The target is a universal stress protein from Nitrososphaeraceae.

Target sequence: MTGAEAPSFTKILVPLDGSPVSRKAAKYAIHLARVENAKLVLMHVIEDVKQGGAIGLQAKYGNVRLVEGFKKARTKAAEKWIEEIKSQADKAGVKTASEIVPDDGTSEVGMITSYAKKNDVDLIVMGKRGQSKFRQLLVGSVTNAVLNHAPCPVLVVR

Starting binder sequence: EQLFYVKIRELKDAFLFIIIDEKGNVVRKIISKKDPGKKFKVTLSGTEFTLSLGKNGKPVIEIN

Modelled complex:
Amino acid sequence: MTGAEAPSFTKILVPLDGSPVSRKAAKYAIHLARVENAKLVLMHVIEDVKQGGAIGLQAKYGNVRLVEGFKKARTKAAEKWIEEIKSQADKAGVKTASEIVPDDGTSEVGMITSYAKKNDVDLIVMGKRGQSKFRQLLVGSVTNAVLNHAPCPVLVVR
Amino acid sequence: EQLFYVKIRELKDAFLFIIIDEKGNVVRKIISKKDPGKKFKVTLSGTEFTLSLGKNGKPVIEIN
């Protein structure tokens, strides 16, 4: 039995937002999951539109059709991102699950960290920045908060 | 082009980081004491790893 070590990870969580850096993070996670024979969970949290912006204002005034259309479009886009990455994981022989969850008043950070604790995730892999337009930030706000609240190690890909 | 991956073992007063190449070879072992605020940088074939502890006491690995 040559070179084998006990696996460090059995379940790896990858939060995705469709950005190039999150896709790079997924690539590393697929490779690591293959080597560790770990299960991979791909997760995207849909932002709650209720309390901000033009769409949030439409929700406040009960424009259900516009809000539903916006949510459907974001869900469909996320399904595309996740399916592309799941296909890569499947080709690598990695057992993969996917989750697209609404942010129902729980923050994205709370959804990620709670899922990780509840489901015995032992590594979170994420990009340094997400879709944020605040380029002056060296670490995205979601990534930074996950680093401080995760129940397990975090691997950050730049 | 070459991907490295990291295994982590928790020791009594430290974490052991094991960096492995695509062929399965261990190319680096790093013992890092559980000292919040300390960062260790390792460069392997142009890939920079930064190893640290988060405020939660869990390892943080950055790949650049």

All structures and effects reported here are computed predictions, not measurements.

The first variant combines G54A and K58Q. Binder G54, on the fifth strand, only grazes target L147, while K58, on the sixth, lies against target P151 and C152. The predicted effect of the pair on binding is favorable. Q58 keeps both contacts and adds a hydrogen bond to the P151 backbone, and A54 lightly touches L147 and N148. Elsewhere, binder K7 gains contacts with target A6 and S8, and binder K55 leaves N148. The new hydrogen bonding may help, but neither substitution can be credited separately. Both enter the running best.

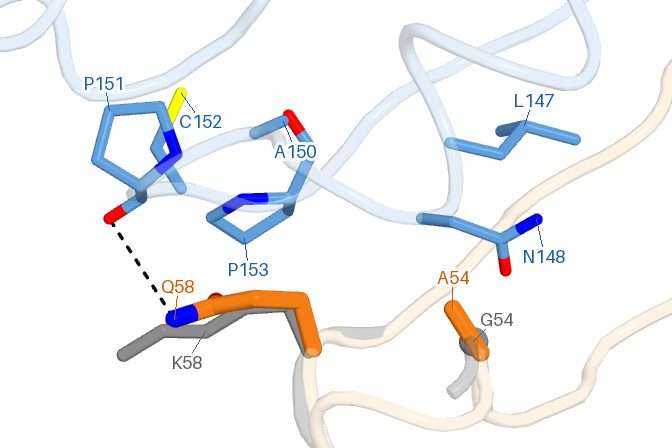
G54A and K58Q near target L147, N148 and A150 to P153, with old side chains in gray, new ones in orange and target residues in blue. Each close-up shows one of several predicted models, with close polar atoms joined by dashes; the description keeps to bonds found in a majority of the models.

V6L enlarges a residue on the binder's first strand that makes only marginal contact with target F9 and Y28. Taken on its own, it appears to strongly disfavor predicted binding. L6 brushes F9, L32 and E36 without packing firmly, and neighboring binder Y5 loses its contact with Y28. The longer side chain may disturb how the strand sits, although such light contacts hardly explain so large a loss. V6 is retained.

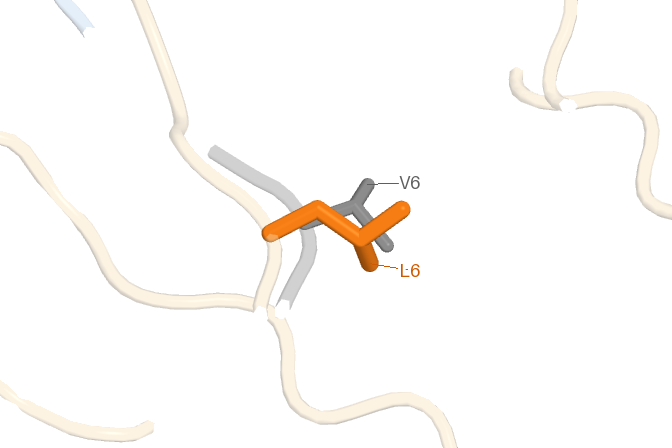
V6L, with no target residue close enough to be drawn.

E1M replaces the binder's N-terminal glutamate, which has no steady contact with the target in the running best. The computed call is worse binding. M1 makes no steady contact either, so the contacts do not explain the result. Loss of the negative charge is one possible cause, and E1 stays.

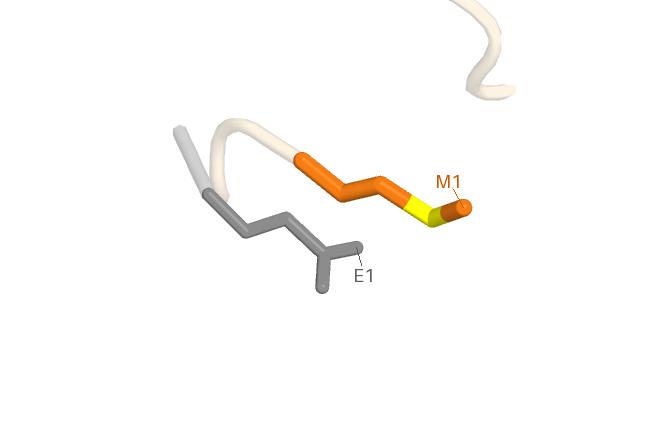
E1M, with the old binder laid onto the new pose and no target residue close enough to be drawn.

P59E alters the binder's sixth strand, where the proline rests on target P153 and forms a backbone hydrogen bond with V154. In this model, the substitution appears to leave the binder far worse at binding the target. The complex has no reliable predicted arrangement, so no new contacts can be assigned. Proline restricts the backbone and offers a compact nonpolar ring to P153, and a flexible, charged glutamate probably serves neither role. P59 is kept.

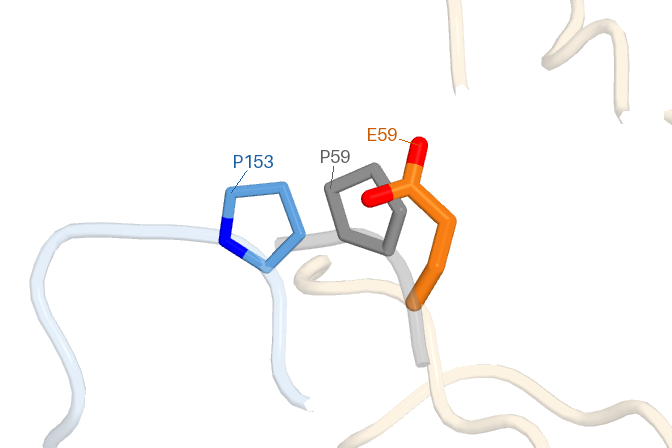
P59E beside target P153.

Y5W and P59I are introduced together. Binder Y5 lies across target helix residues Y28, H31, L32 and V35, and P59 makes its contacts with P153 and V154. The predicted effect on binding is strongly unfavorable. The binder again cannot be placed with confidence. Isoleucine is nonpolar but lacks proline's backbone constraint, so the change at position 59 may be enough to account for the loss, though the bulk of W5 could also contribute. Neither is carried forward.

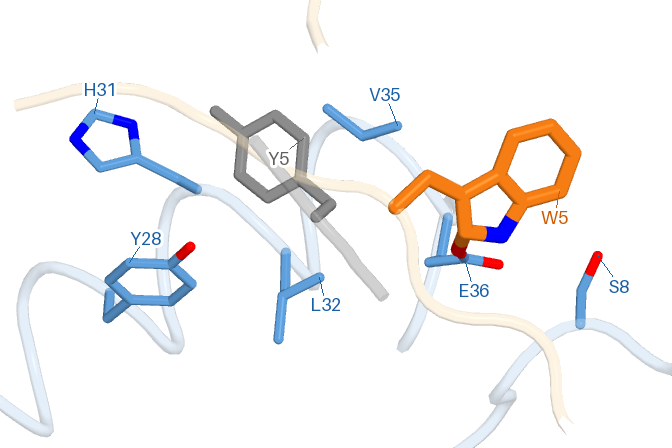
Y5W near target S8, Y28, H31, L32, V35 and E36.

I8F changes a first-strand binder residue that packs against target F9 and P153 and makes a backbone hydrogen bond to S8. By itself, it appears to disfavor binding in the model. F8 still meets F9 and P153 and also reaches L123, but the hydrogen bond to S8 disappears. Binder F4 loses its backbone hydrogen bond to Y28, Y5 leaves V35, and Q58 leaves P151, although K7 and I18 gain contacts. The aromatic ring may be too large for this site, shifting the surrounding interface. I8 stays.

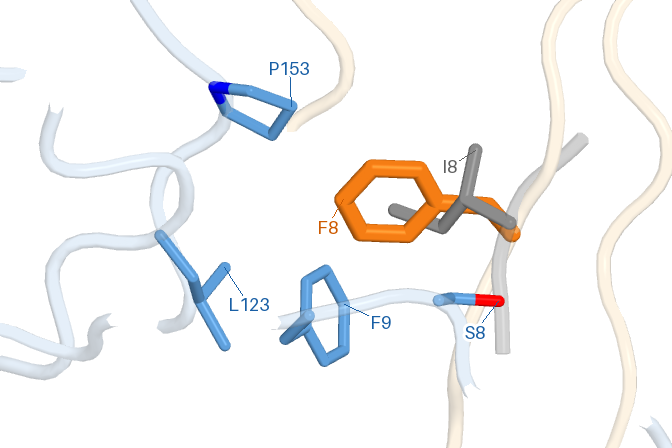
I8F among target S8, F9, L123 and P153.

E22K reverses the charge of a binder loop residue that has no consistent contact with the target. The computed call is better binding. K22 only skims target V35. Binder Q2 gains contact with target Y28 and I18 with target E5, while the F4 hydrogen bond to Y28 and the Y5 contact with V35 are lost. These exchanges offer no clear explanation, though a positive charge may be more compatible with acidic target residues such as E36, next to V35. E22K joins the running best.

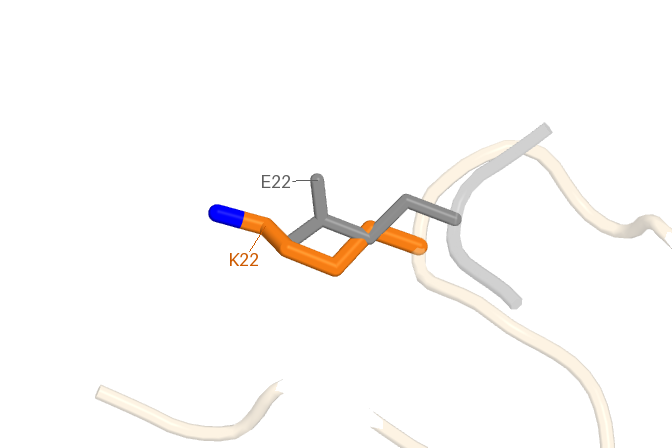
E22K, with no target residue close enough to be drawn.

Y5N puts a small amide in place of the binder tyrosine, which now covers target Y28, H31 and L32. In this model, it appears to leave the binder better at binding the target. N5 hydrogen-bonds to H31 and contacts V35. Binder L3 settles against Y28 and H31, and F4 regains its backbone hydrogen bond to Y28, while Q2 and V6 lose their interactions with Y28 and K7 leaves target S8. A small polar side chain probably suits H31 while making room for the binder's N-terminal segment along the helix. Y5N is carried forward.

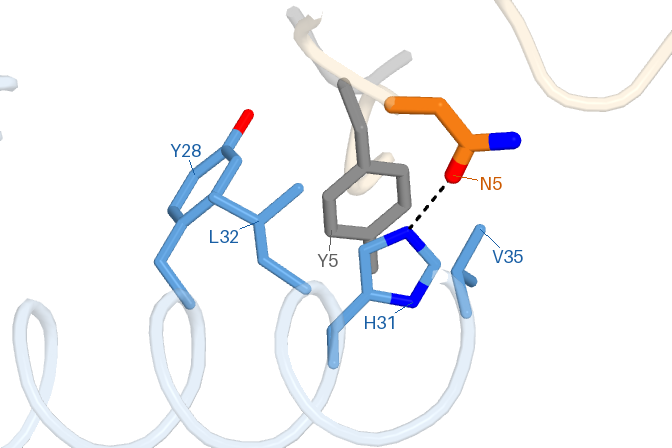
Y5N beside target Y28, H31, L32 and V35.

P59W and I61V both fall on the binder's sixth strand. P59 contacts target P153 and V154, while I61 pairs through its backbone with V154 and V156 and rests its side chain on L155. The predicted effect on binding is strongly unfavorable. No dependable pose emerges, as with the earlier replacements of P59. Loss of the proline is the likeliest cause, but the shorter valine could also weaken packing on L155, and its effect is not isolated. The running best is unchanged.

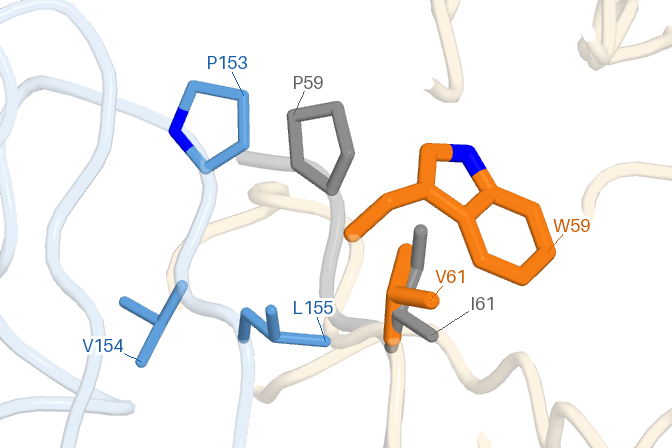
P59W and I61V near target P153, V154 and L155.

N64V changes the binder's C-terminal residue, which in the running best has only slight contact with target R158. Taken on its own, it appears to be neutral for predicted binding. V64 touches R158 just as lightly. This end of the chain probably contributes too little for the choice between a polar and a nonpolar side chain to matter, and N64 remains.

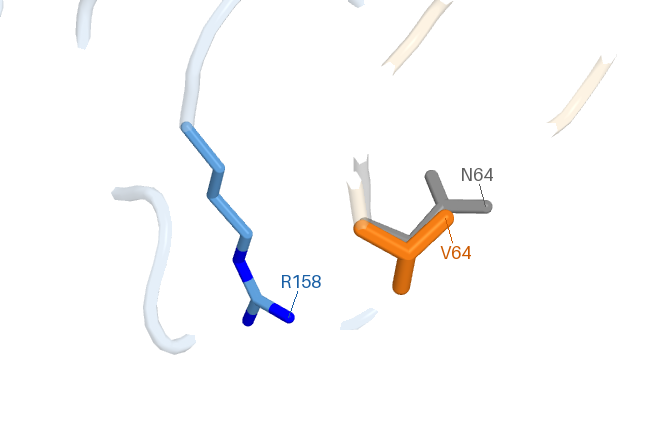
N64V beside target R158.

Q58W places a large aromatic residue where the binder glutamine lies against target P151 and C152. The computed call is no appreciable difference in binding. W58 keeps both contacts and extends to P153. The site evidently has room for the ring, but covering more of this target loop brings no predicted gain, perhaps because the position is at the rim of the interface. Q58 is retained.

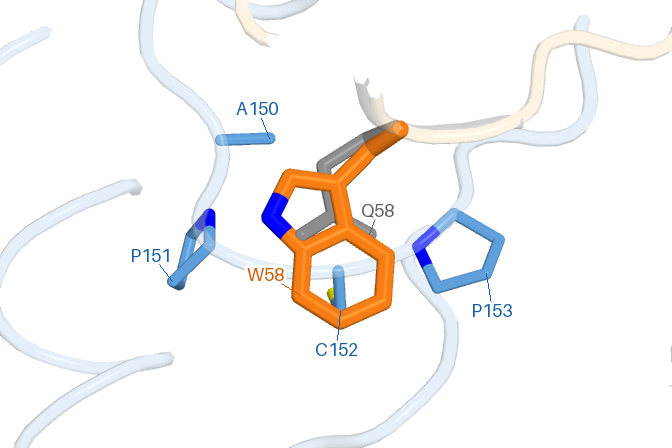
Q58W beside target A150, P151, C152 and P153.

N5S shortens the binder residue that hydrogen-bonds to target H31 and contacts V35. In this model, it appears to leave the binder no better or worse at binding the target. S5 preserves the hydrogen bond but gives up V35. Binder F4 gains packing on Y28, while K7 and R9 lose some contacts with the target's N-terminal segment. The result suggests that a small hydrogen-bonding partner for H31 matters more than contact with V35. N5 stays.

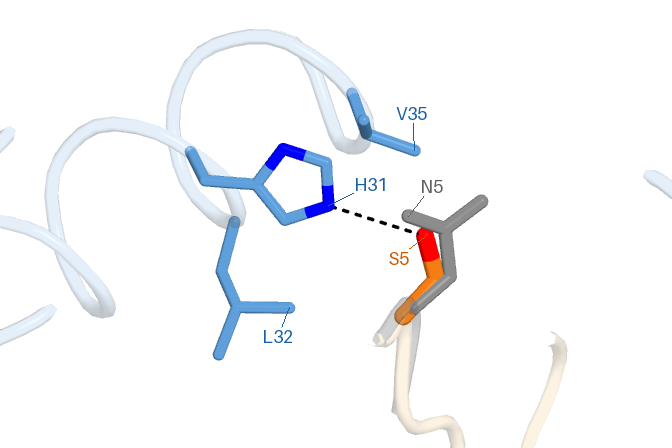
N5S near target H31, L32 and V35.

E62Y replaces a sixth-strand binder glutamate that forms a salt bridge with target K128 and lies against V156. The prediction shows essentially no effect on binding. Y62 gives up K128 and packs on V139, L147 and V156, while binder R9 loses its hydrogen bond to target S8. New nonpolar packing may offset the lost ion pair, or the salt bridge may contribute little to begin with. E62 is kept.

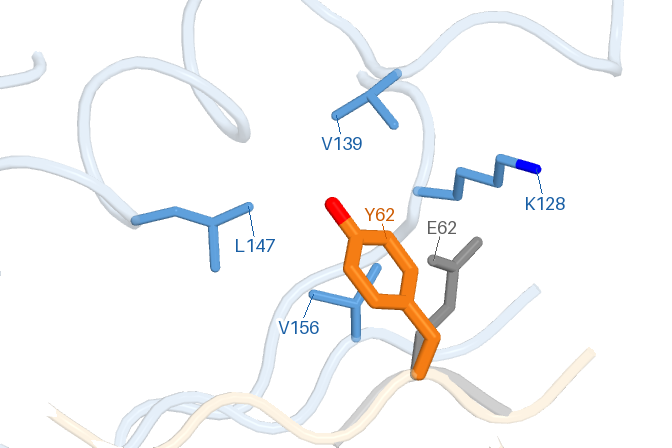
E62Y among target K128, V139, L147 and V156.

Q58R returns a positive charge to the binder position next to target P151 and C152. By itself, it appears to be binding-neutral in the model. R58 maintains both contacts, while binder R9 and I18 lose packing on target A6 and A4, respectively. Tolerance of arginine suggests that the earlier gain with G54A and K58Q does not come simply from removing a positive charge. The substitution is not adopted.

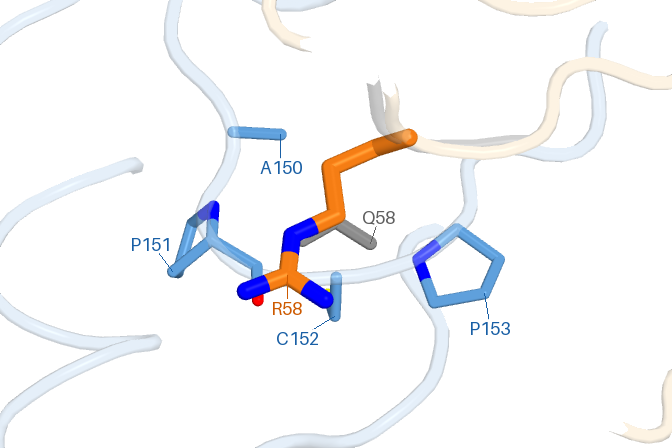
Q58R beside target A150, P151, C152 and P153.

Q58N shortens the binder amide that contacts target P151 and C152 by one methylene. The computed call is about the same binding. N58 no longer packs on P151, but it keeps C152 and hydrogen-bonds to the backbone of A150. The target loop seems to accept either packing or a polar contact here, and Q58 remains in the running best.

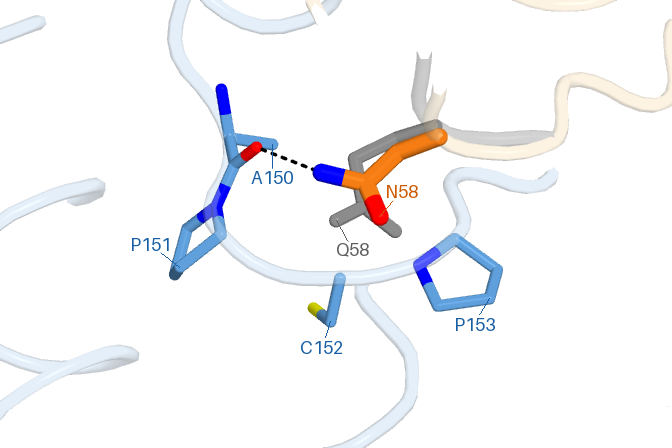
Q58N beside target A150, P151, C152 and P153.

Q58L and E62K are combined. Binder Q58 rests on target P151 and C152, while E62 contacts V156 and pairs with K128. In this model, the two appear to leave the binder no better or worse at binding the target. L58 keeps the glutamine's contacts, and K62 retains V156 but loses the salt bridge. Binder K55 regains N148, while R9 and I18 lose packing on target A6 and A4. Opposing effects cannot be excluded, but the result agrees with the tolerance already seen at both positions. Neither is carried forward.

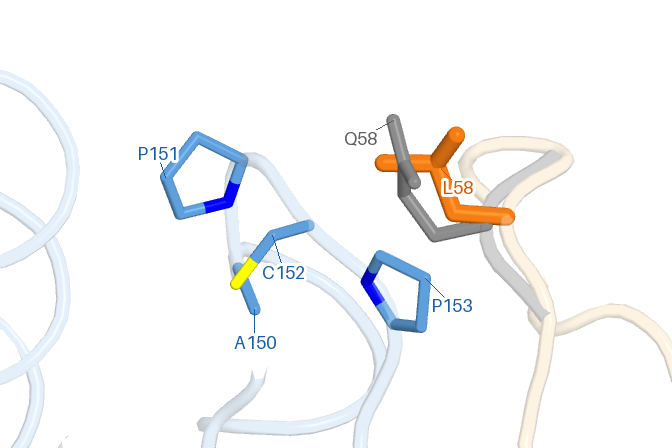
Q58L beside target A150, P151, C152 and P153.

The best design overall carries Y5N, E22K, G54A and K58Q. Its predicted binding is far better than that of the starting binder, and its interface is modelled with confidence.

Final binder sequence: EQLFNVKIRELKDAFLFIIIDKKGNVVRKIISKKDPGKKFKVTLSGTEFTLSLAKNGQPVIEIN

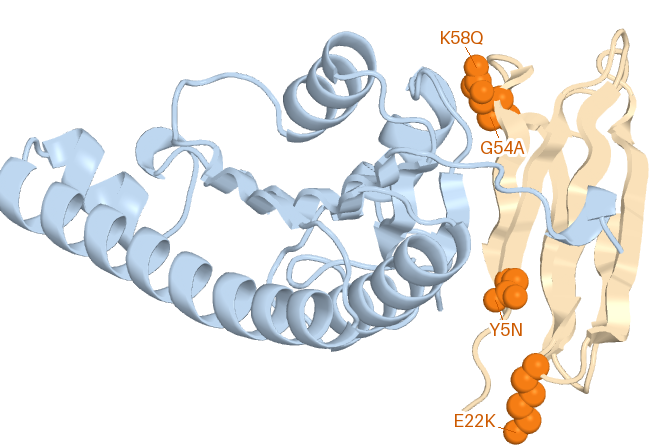
The final complex, with the target in pale blue, the binder in pale orange and side chains that differ from the start as orange spheres.

The predictions favor a binder whose sixth strand pairs with the target strand at V154 and V156 through the backbones of P59, I61 and I63. Nonpolar side chains accompany this pairing, with P59 on target P153, V60 on L147, I61 on L155, and I63 on L155 and Y28. Proline is best kept at position 59, since every variant that replaces it loses a reliable pose, although only glutamate is tested alone.

On the first strand, the predictions favor the compact, branched V6 and I8, the latter against target F9 and P153, and disfavor their enlargement to leucine and phenylalanine. Position 5 is best served by a small polar residue, asparagine or serine, that hydrogen-bonds to target H31, with binder L3 and F4 engaging Y28. Binder K7 and R9 contact the target's N-terminal segment, and K7 also forms a salt bridge with E36, though neither position is varied.

At the periphery, the predictions favor lysine over glutamate at binder position 22, and glutamate over methionine at position 1, which pairs with target K24 in the final model. A54 and Q58 are supported only as a pair. Positions 58, 62 and 64 tolerate quite different side chains, and neither added aromatic contact at 58 nor exchanging the salt bridge at 62 for nonpolar packing improves predicted binding.